How can a binder grip a surface where acidic side chains, which favor water, lie beside hydrophobic ones, which avoid it? This site on the bacterial thiamine biosynthesis protein ThiS poses that problem to a nanobody. Nothing here is assayed: all structures and effects on binding are a model's predictions.

Target: MNNMNTAPQDTIQVNGHPVPLTEGLSVADAVADLTGRDITAAGRAADGRPLGIAVALDHAVVPRSRWSDTLLEANQTVEIVTAVQGG

Starting nanobody: QVQLQQSGGGLVQAGGSLRLSCAASGRNLRRVNMGWFRQAPGKEREFVGGILGSDGSTTYADSVRGRFTISRDDAKATVYLQMNSLKPEDTAVYYCATRPGFVINERESFYSIWGQGTQVTVSS

The two are predicted to dock like this:
Amino acid sequence: MNNMNTAPQDTIQVNGHPVPLTEGLSVADAVADLTGRDITAAGRAADGRPLGIAVALDHAVVPRSRWSDTLLEANQTVEIVTAVQGG
Amino acid sequence: QVQLQQSGGGLVQAGGSLRLSCAASGRNLRRVNMGWFRQAPGKEREFVGGILGSDGSTTYADSVRGRFTISRDDAKATVYLQMNSLKPEDTAVYYCATRPGFVINERESFYSIWGQGTQVTVSS
Repeated sequence: MNNMNTAPQDTIQVNGHPVPLTEGLSVADAVADLTGRDITAAGRAADGRPLGIAVALDHAVVPRSRWSDTLLEANQTVEIVTAVQGG
Repeated sequence: QVQLQQSGGGLVQAGGSLRLSCAASGRNLRRVNMGWFRQAPGKEREFVGGILGSDGSTTYADSVRGRFTISRDDAKATVYLQMNSLKPEDTAVYYCATRPGFVINERESFYSIWGQGTQVTVSS
């Protein structure tokens, strides 16, 4: 391993920005940290209001029910987008 | 499951100092975020301070700012809470906790792994 030029740094990309990867970071944790909302295990806001958010991990949609048990790994790309369109 | 083992509490006179320890056995502290909380009798648990794993930056509640300092020893996987200029209102059970994520959060609901608690009693 070549440690002299690059210290190992585990990161992910969130909406185009690198952030540090911590142990056990889930999609739900990333959503909570970016939105400031309390997120339940089911991927819902704790206050009961709609989140209006969709998440893609490496260009594949992560359903809300999977946010809390989908762990992030180094170099993955997370896209968190608001659902602004009506019916 | 990660376990947090706390130590260092006790009885101290007002104006005194204590250092609490929180050992995160087998963890790389640069990859976890640690928070300190306290709960006085009959009160809700409140945020004391936290340290971000990635860069070691710290945040403190206003009530302790300037008196308490969080530090860490990466080789021992241990985070410390140095408490100086202690007051009777600092009497509480102190808890360390960890959360995944990339910001320090003051709300206890964001923390999933908790230490067992350490009693601190400050006499007047």

Numbering is sequential along each chain, without an antibody scheme. The binder's CDR1 and CDR3 loops make most of the starting contacts. Each round mutates the incumbent, the best binder so far, and mutations carry forward only when their variant replaces it.

What does p.Arg99Pro + p.Phe110Leu do in CDR3?

Prediction: The variant is far inferior by the score and cannot be placed reliably on ThiS. In the incumbent, Arg99 forms a salt bridge with target Asp33, and Phe110 rests against target Ala32 and Asp38. Proline removes the charge and leucine the aromatic ring; either loss could matter.

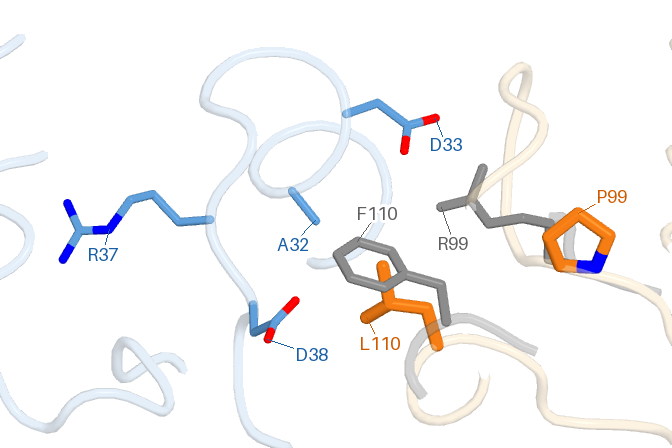
Mutations p.Arg99Pro + p.Phe110Leu near target Ala32, Asp33 and Asp38, with old side chains gray, new ones orange and target residues blue. Dashes in these pictures mark polar contacts in a single prediction; the text follows the consensus of the predictions, so the two can differ.

How does p.Pro100Ile + p.Gly101Leu fare in the same loop?

Prediction: It is far inferior by the score, with no dependable binding mode. Binder Pro100 ordinarily lies against target Gly24, Leu25 and Asp29, while the Gly101 backbone hydrogen-bonds to target Thr22. Rigid proline and flexible glycine may shape a turn that bulkier residues cannot reproduce.

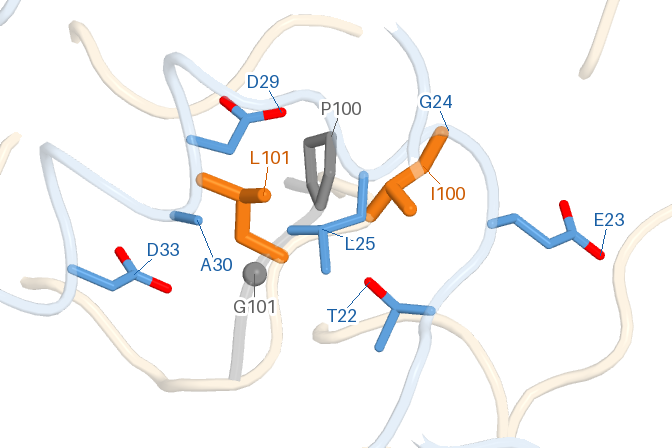
Mutations p.Pro100Ile + p.Gly101Leu beside target Thr22, Leu25 and Asp29.

What follows from p.Arg31Leu + p.Pro100Thr?

Prediction: By the score, this pair is far inferior, and its placement is uncertain. The incumbent's Arg31, in CDR1, pairs with target Asp10 and shares a backbone hydrogen bond with target Glu23. Leucine cannot supply that charge, and threonine may loosen CDR3.

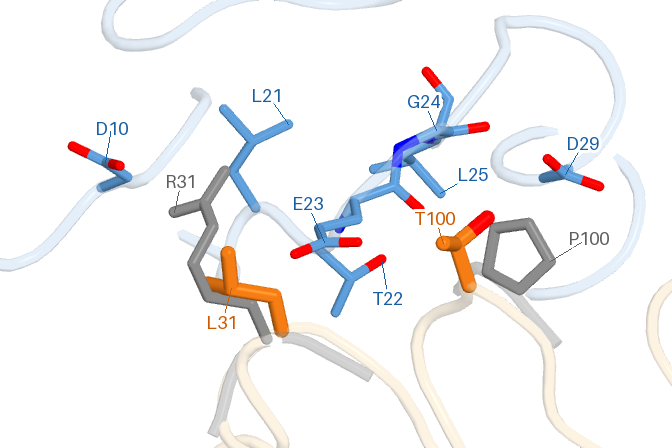
Mutations p.Arg31Leu + p.Pro100Thr with target Asp10, Glu23 and Leu25.

What about p.Arg31Gly + p.Gly101Thr?

Prediction: The result is far inferior by the score, without a trustworthy pose. Glycine cannot form the bridge to target Asp10, and branched threonine may distort the binder backbone facing target Thr22.

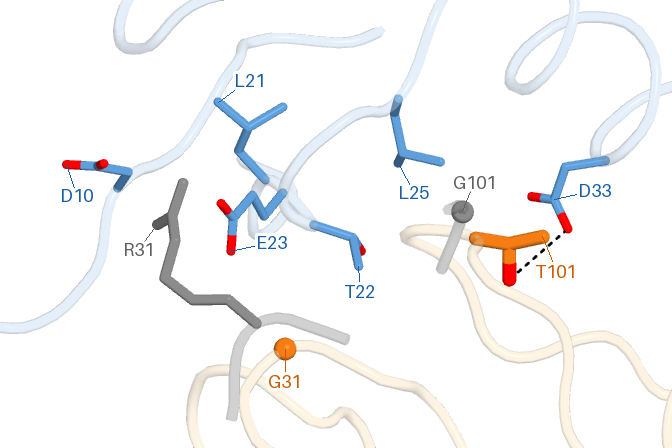
Mutations p.Arg31Gly + p.Gly101Thr near target Asp10 and Thr22.

How does CDR3 respond to p.Gly101Phe + p.Phe102Ile?

Prediction: This design is far inferior by the score, and its contacts are unresolved. The incumbent's Phe102 sits against target Val19, Pro20, Leu25, Ala30 and Asp33, with a backbone hydrogen bond to the last. Moving the ring one position earlier may underfill this largely hydrophobic patch and crowd the turn.

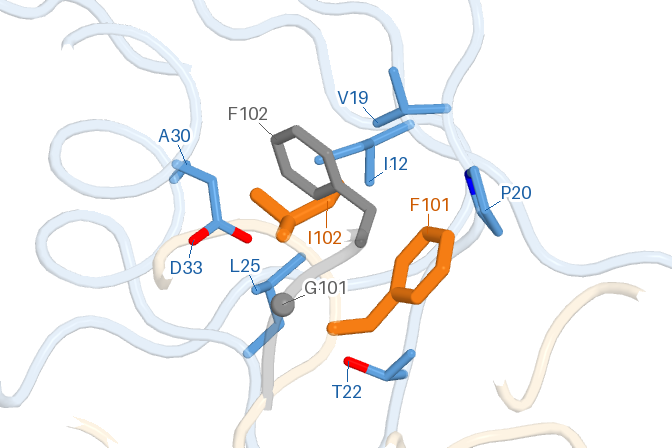
Mutations p.Gly101Phe + p.Phe102Ile among target Val19, Pro20 and Ala30.

Where does p.Arg31Gly + p.Val103Ile stand?

Prediction: Far inferior by the score, it yields no reliable complex. Binder Val103, in CDR3, touches target Asp33, and isoleucine adds just one carbon. Losing the bridge to target Asp10 seems the likelier cause, though neither mutation is tested alone.

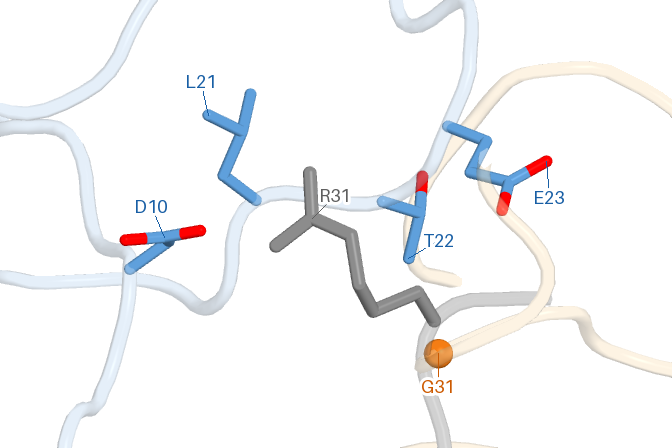
Mutation p.Arg31Gly beside target Asp10 and Glu23.

What happens with p.Val32Tyr + p.Asn105Arg?

Prediction: The variant is superior by the score and becomes the incumbent. In CDR1, Tyr32 leans on target Glu23 as valine does. In CDR3, Asn105 has no consistent partner, whereas Arg105 forms a salt bridge with target Asp33 and hydrogen-bonds to the backbone of target Ala32. A long, positive side chain plausibly suits this acidic helix, although tyrosine may contribute. Meanwhile, target Glu23 switches its salt bridge from binder Arg27 to Arg31.

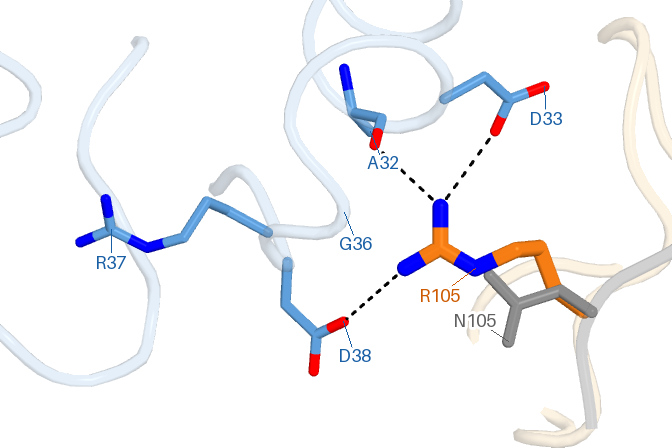
Mutation p.Asn105Arg near target Ala32 and Asp33.

How does p.Arg27Asn + p.Arg99Asn compare?

Prediction: It is far inferior by the score, with no settled orientation. The incumbent's Arg27, in CDR1, now touches target Met4, while Arg99 still pairs with target Asp33. Asparagine is shorter and neutral, so losing that pairing is a reasonable suspect.

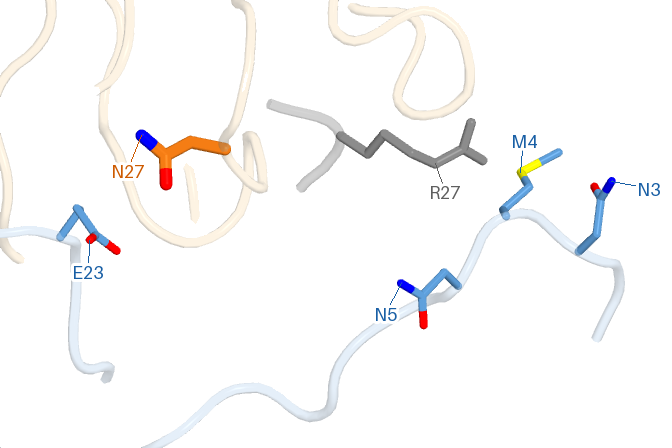
Mutation p.Arg27Asn with target Met4 and Glu23.

What comes of p.Arg30Asn + p.Pro100Lys?

Prediction: By the score it is far inferior, and no credible pose emerges. Binder Arg30, in CDR1, normally touches and hydrogen-bonds to target Gln9, which asparagine may not reach. Lysine offers a positive charge near target Asp29, but gives up proline's compact ring.

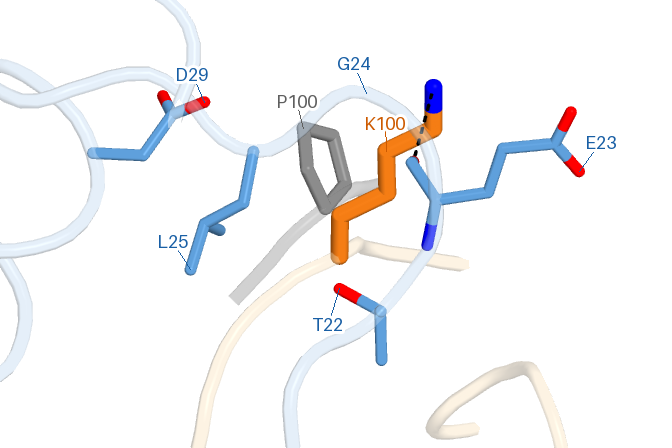
Mutation p.Pro100Lys beside target Gly24, Leu25 and Asp29.

And p.Phe102Asn + p.Val103His?

Prediction: This pair is far inferior by the score, leaving the interface undefined. Both original binder residues touch target Asp33 and hydrogen-bond to it through their backbones, and Phe102 also covers target Val19, Pro20 and Ala30. Polar replacements probably match that nonpolar surface poorly.

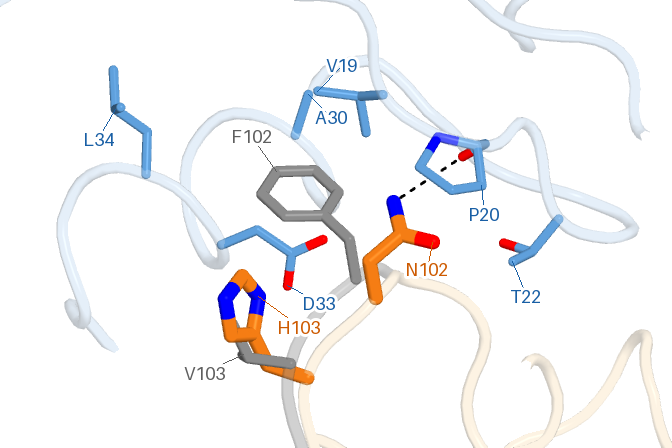
Mutations p.Phe102Asn + p.Val103His near target Val19, Ala30 and Asp33.

What does p.Arg27Leu + p.Asn33Tyr do in CDR1?

Prediction: The design is far inferior by the score and cannot be positioned with confidence. In the incumbent, Arg27 meets target Met4 and Asn33 only grazes target Thr22. These modest contacts do not explain so large a drop.

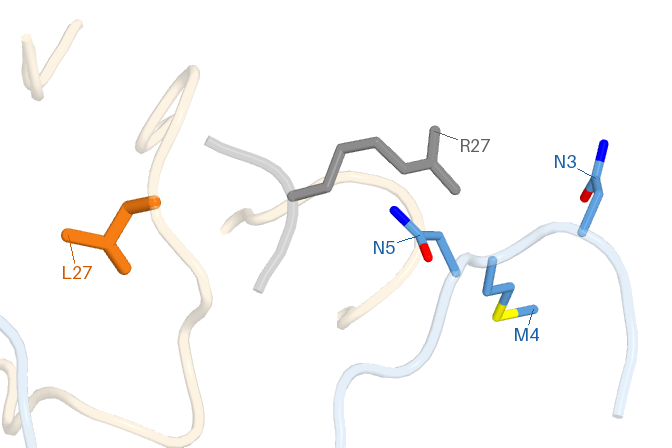
Mutation p.Arg27Leu beside target Asn3, Met4 and Asn5.

How does p.Gly101Phe + p.Arg105His fare?

Prediction: It is far inferior by the score, with uncertain geometry. Phenylalanine may disturb the backbone bond to target Thr22. Histidine, shorter than arginine and mostly neutral, is unlikely to preserve the links to target Ala32 and Asp33.

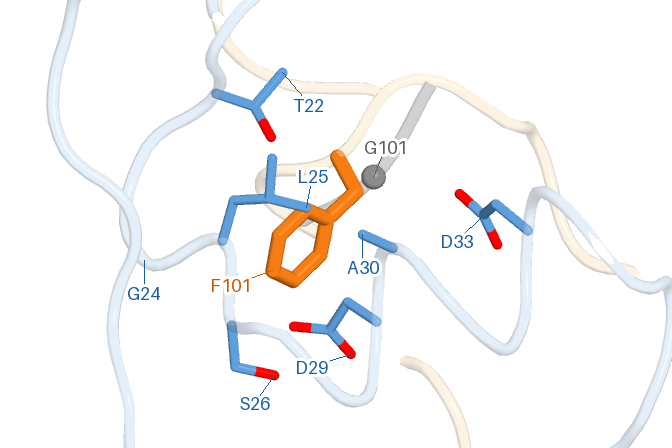
Mutation p.Gly101Phe among target Thr22, Leu25 and Asp33.

What results from p.Arg27Glu + p.Ser112Lys?

Prediction: Superior by the score, this variant takes over as incumbent. Binder Glu27 gives up arginine's contact with target Met4 and finds no steady replacement. In CDR3, Lys112 forms a salt bridge with target Asp29, where serine has no lasting contact. The added charge pair may account for the gain, but its effect is not isolated.

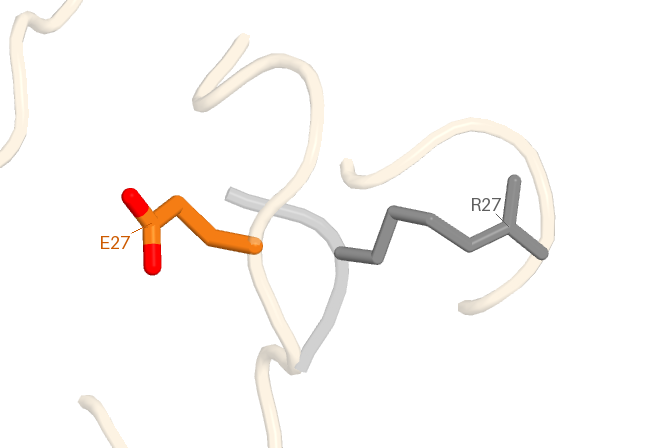
Mutation p.Arg27Glu, with no target residue near enough to draw.

What about p.Arg99Tyr + p.Phe110Tyr?

Prediction: The pair is inferior by the score. Binder Tyr99 loses the bridge to target Asp33 and has no stable partner. Tyr110 hydrogen-bonds to target Asp38 in place of phenylalanine's packing, and binder Phe102 regains contact with target Pro20. These additions apparently fail to offset the lost charge pair.

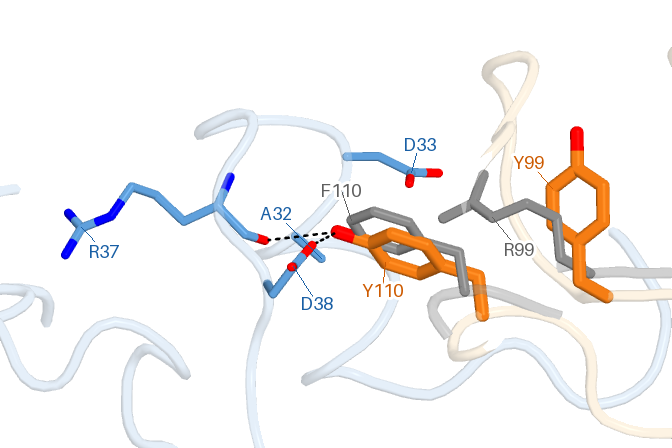
Mutations p.Arg99Tyr + p.Phe110Tyr near target Asp33 and Asp38.

Where does p.Gly101Leu + p.Phe102Ile stand?

Prediction: By the score it is far inferior, lacking a dependable pose. Leucine may strain the backbone that bonds to target Thr22, and isoleucine may cover less of target Val19, Leu25 and Ala30 than phenylalanine does.

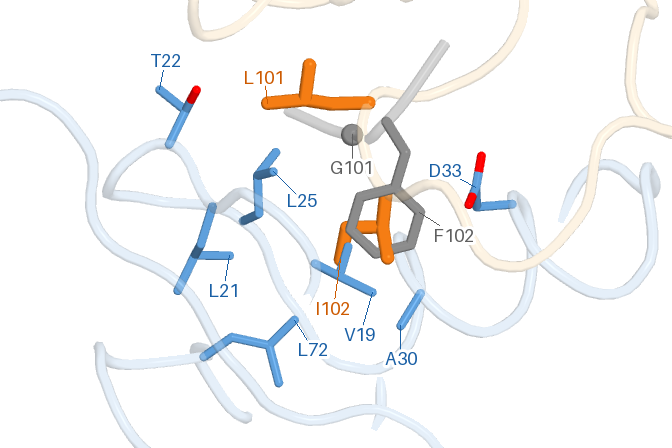
Mutations p.Gly101Leu + p.Phe102Ile with target Val19, Thr22 and Leu25.

What follows from p.Phe102Trp + p.Arg107Ile in CDR3?

Prediction: The result is superior by the score, and both mutations are kept. Binder Trp102 retains the backbone bond to target Asp33 and most of the packing, trading target Leu25 for Val14 and Pro20. Ile107 loses arginine's bridge to target Asp38 and makes no steady contact, while binder Phe110 gains packing against target Arg37. The broader ring may cover the hydrophobic patch well enough to outweigh the lost bridge.

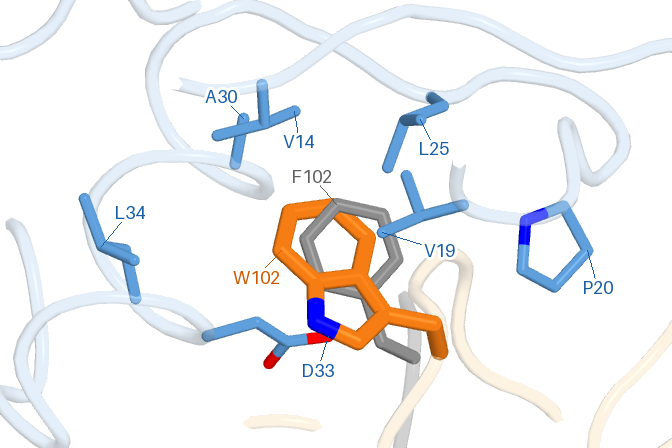
Mutation p.Phe102Trp among target Val14, Val19 and Pro20.

How does p.Trp102Phe + p.Arg105Asn compare?

Prediction: Restoring these starting residues gives a design far inferior by the score. Binder Phe102 keeps tryptophan's contacts except target Val14. Asn105 merely brushes target Asp33, losing the salt bridge and the hydrogen bonds to the backbone of target Ala32 and Asp33. Both losses may contribute.

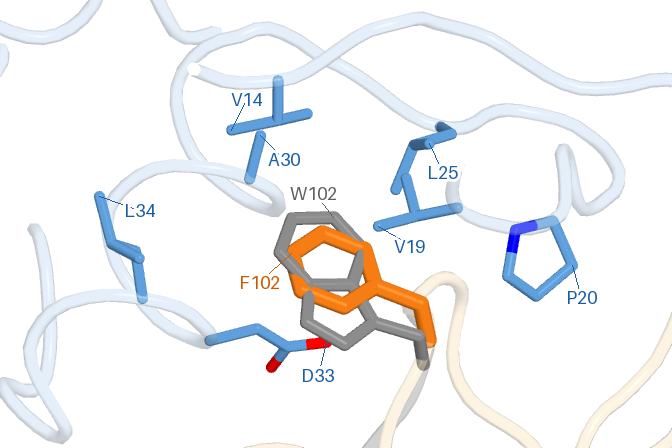
Mutation p.Trp102Phe beside target Val14, Val19 and Asp33.

The best design overall carries p.Arg27Glu + p.Val32Tyr + p.Phe102Trp + p.Asn105Arg + p.Arg107Ile + p.Ser112Lys. It is far superior to the start by the score, and its interface is predicted with moderate confidence.

Final nanobody: QVQLQQSGGGLVQAGGSLRLSCAASGENLRRYNMGWFRQAPGKEREFVGGILGSDGSTTYADSVRGRFTISRDDAKATVYLQMNSLKPEDTAVYYCATRPGWVIREIESFYKIWGQGTQVTVSS

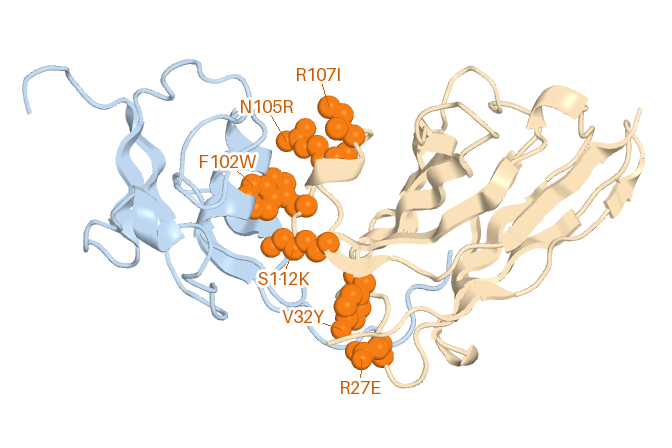
The whole complex, with ThiS pale blue, the nanobody pale orange and side chains that differ from the start as orange spheres.

What does this target want from a binder?

The predictions favor an aromatic center flanked by positive charges. Binder position 102 suits a large ring, with tryptophan reaching target Val14, Val19, Pro20 and Ala30. Around it, binder Arg99 and Arg105 pair with target Asp33, Lys112 with target Asp29, and Arg31 with target Asp10 and Glu23. Binder Pro100, Gly101 and Val103 supply close packing or backbone hydrogen bonds, and Phe110 lies against target Arg37 and Asp38.

Placement of charge seems to matter more than its total, since binder Arg27 and Arg107 are both replaced in improved designs. The predictions disfavor neutral residues at binder positions 31, 99 and 105, replacing Pro100, adding a side chain at Gly101, and nonaromatic residues at 102. Because every round pairs its mutations, each of these preferences remains an inference.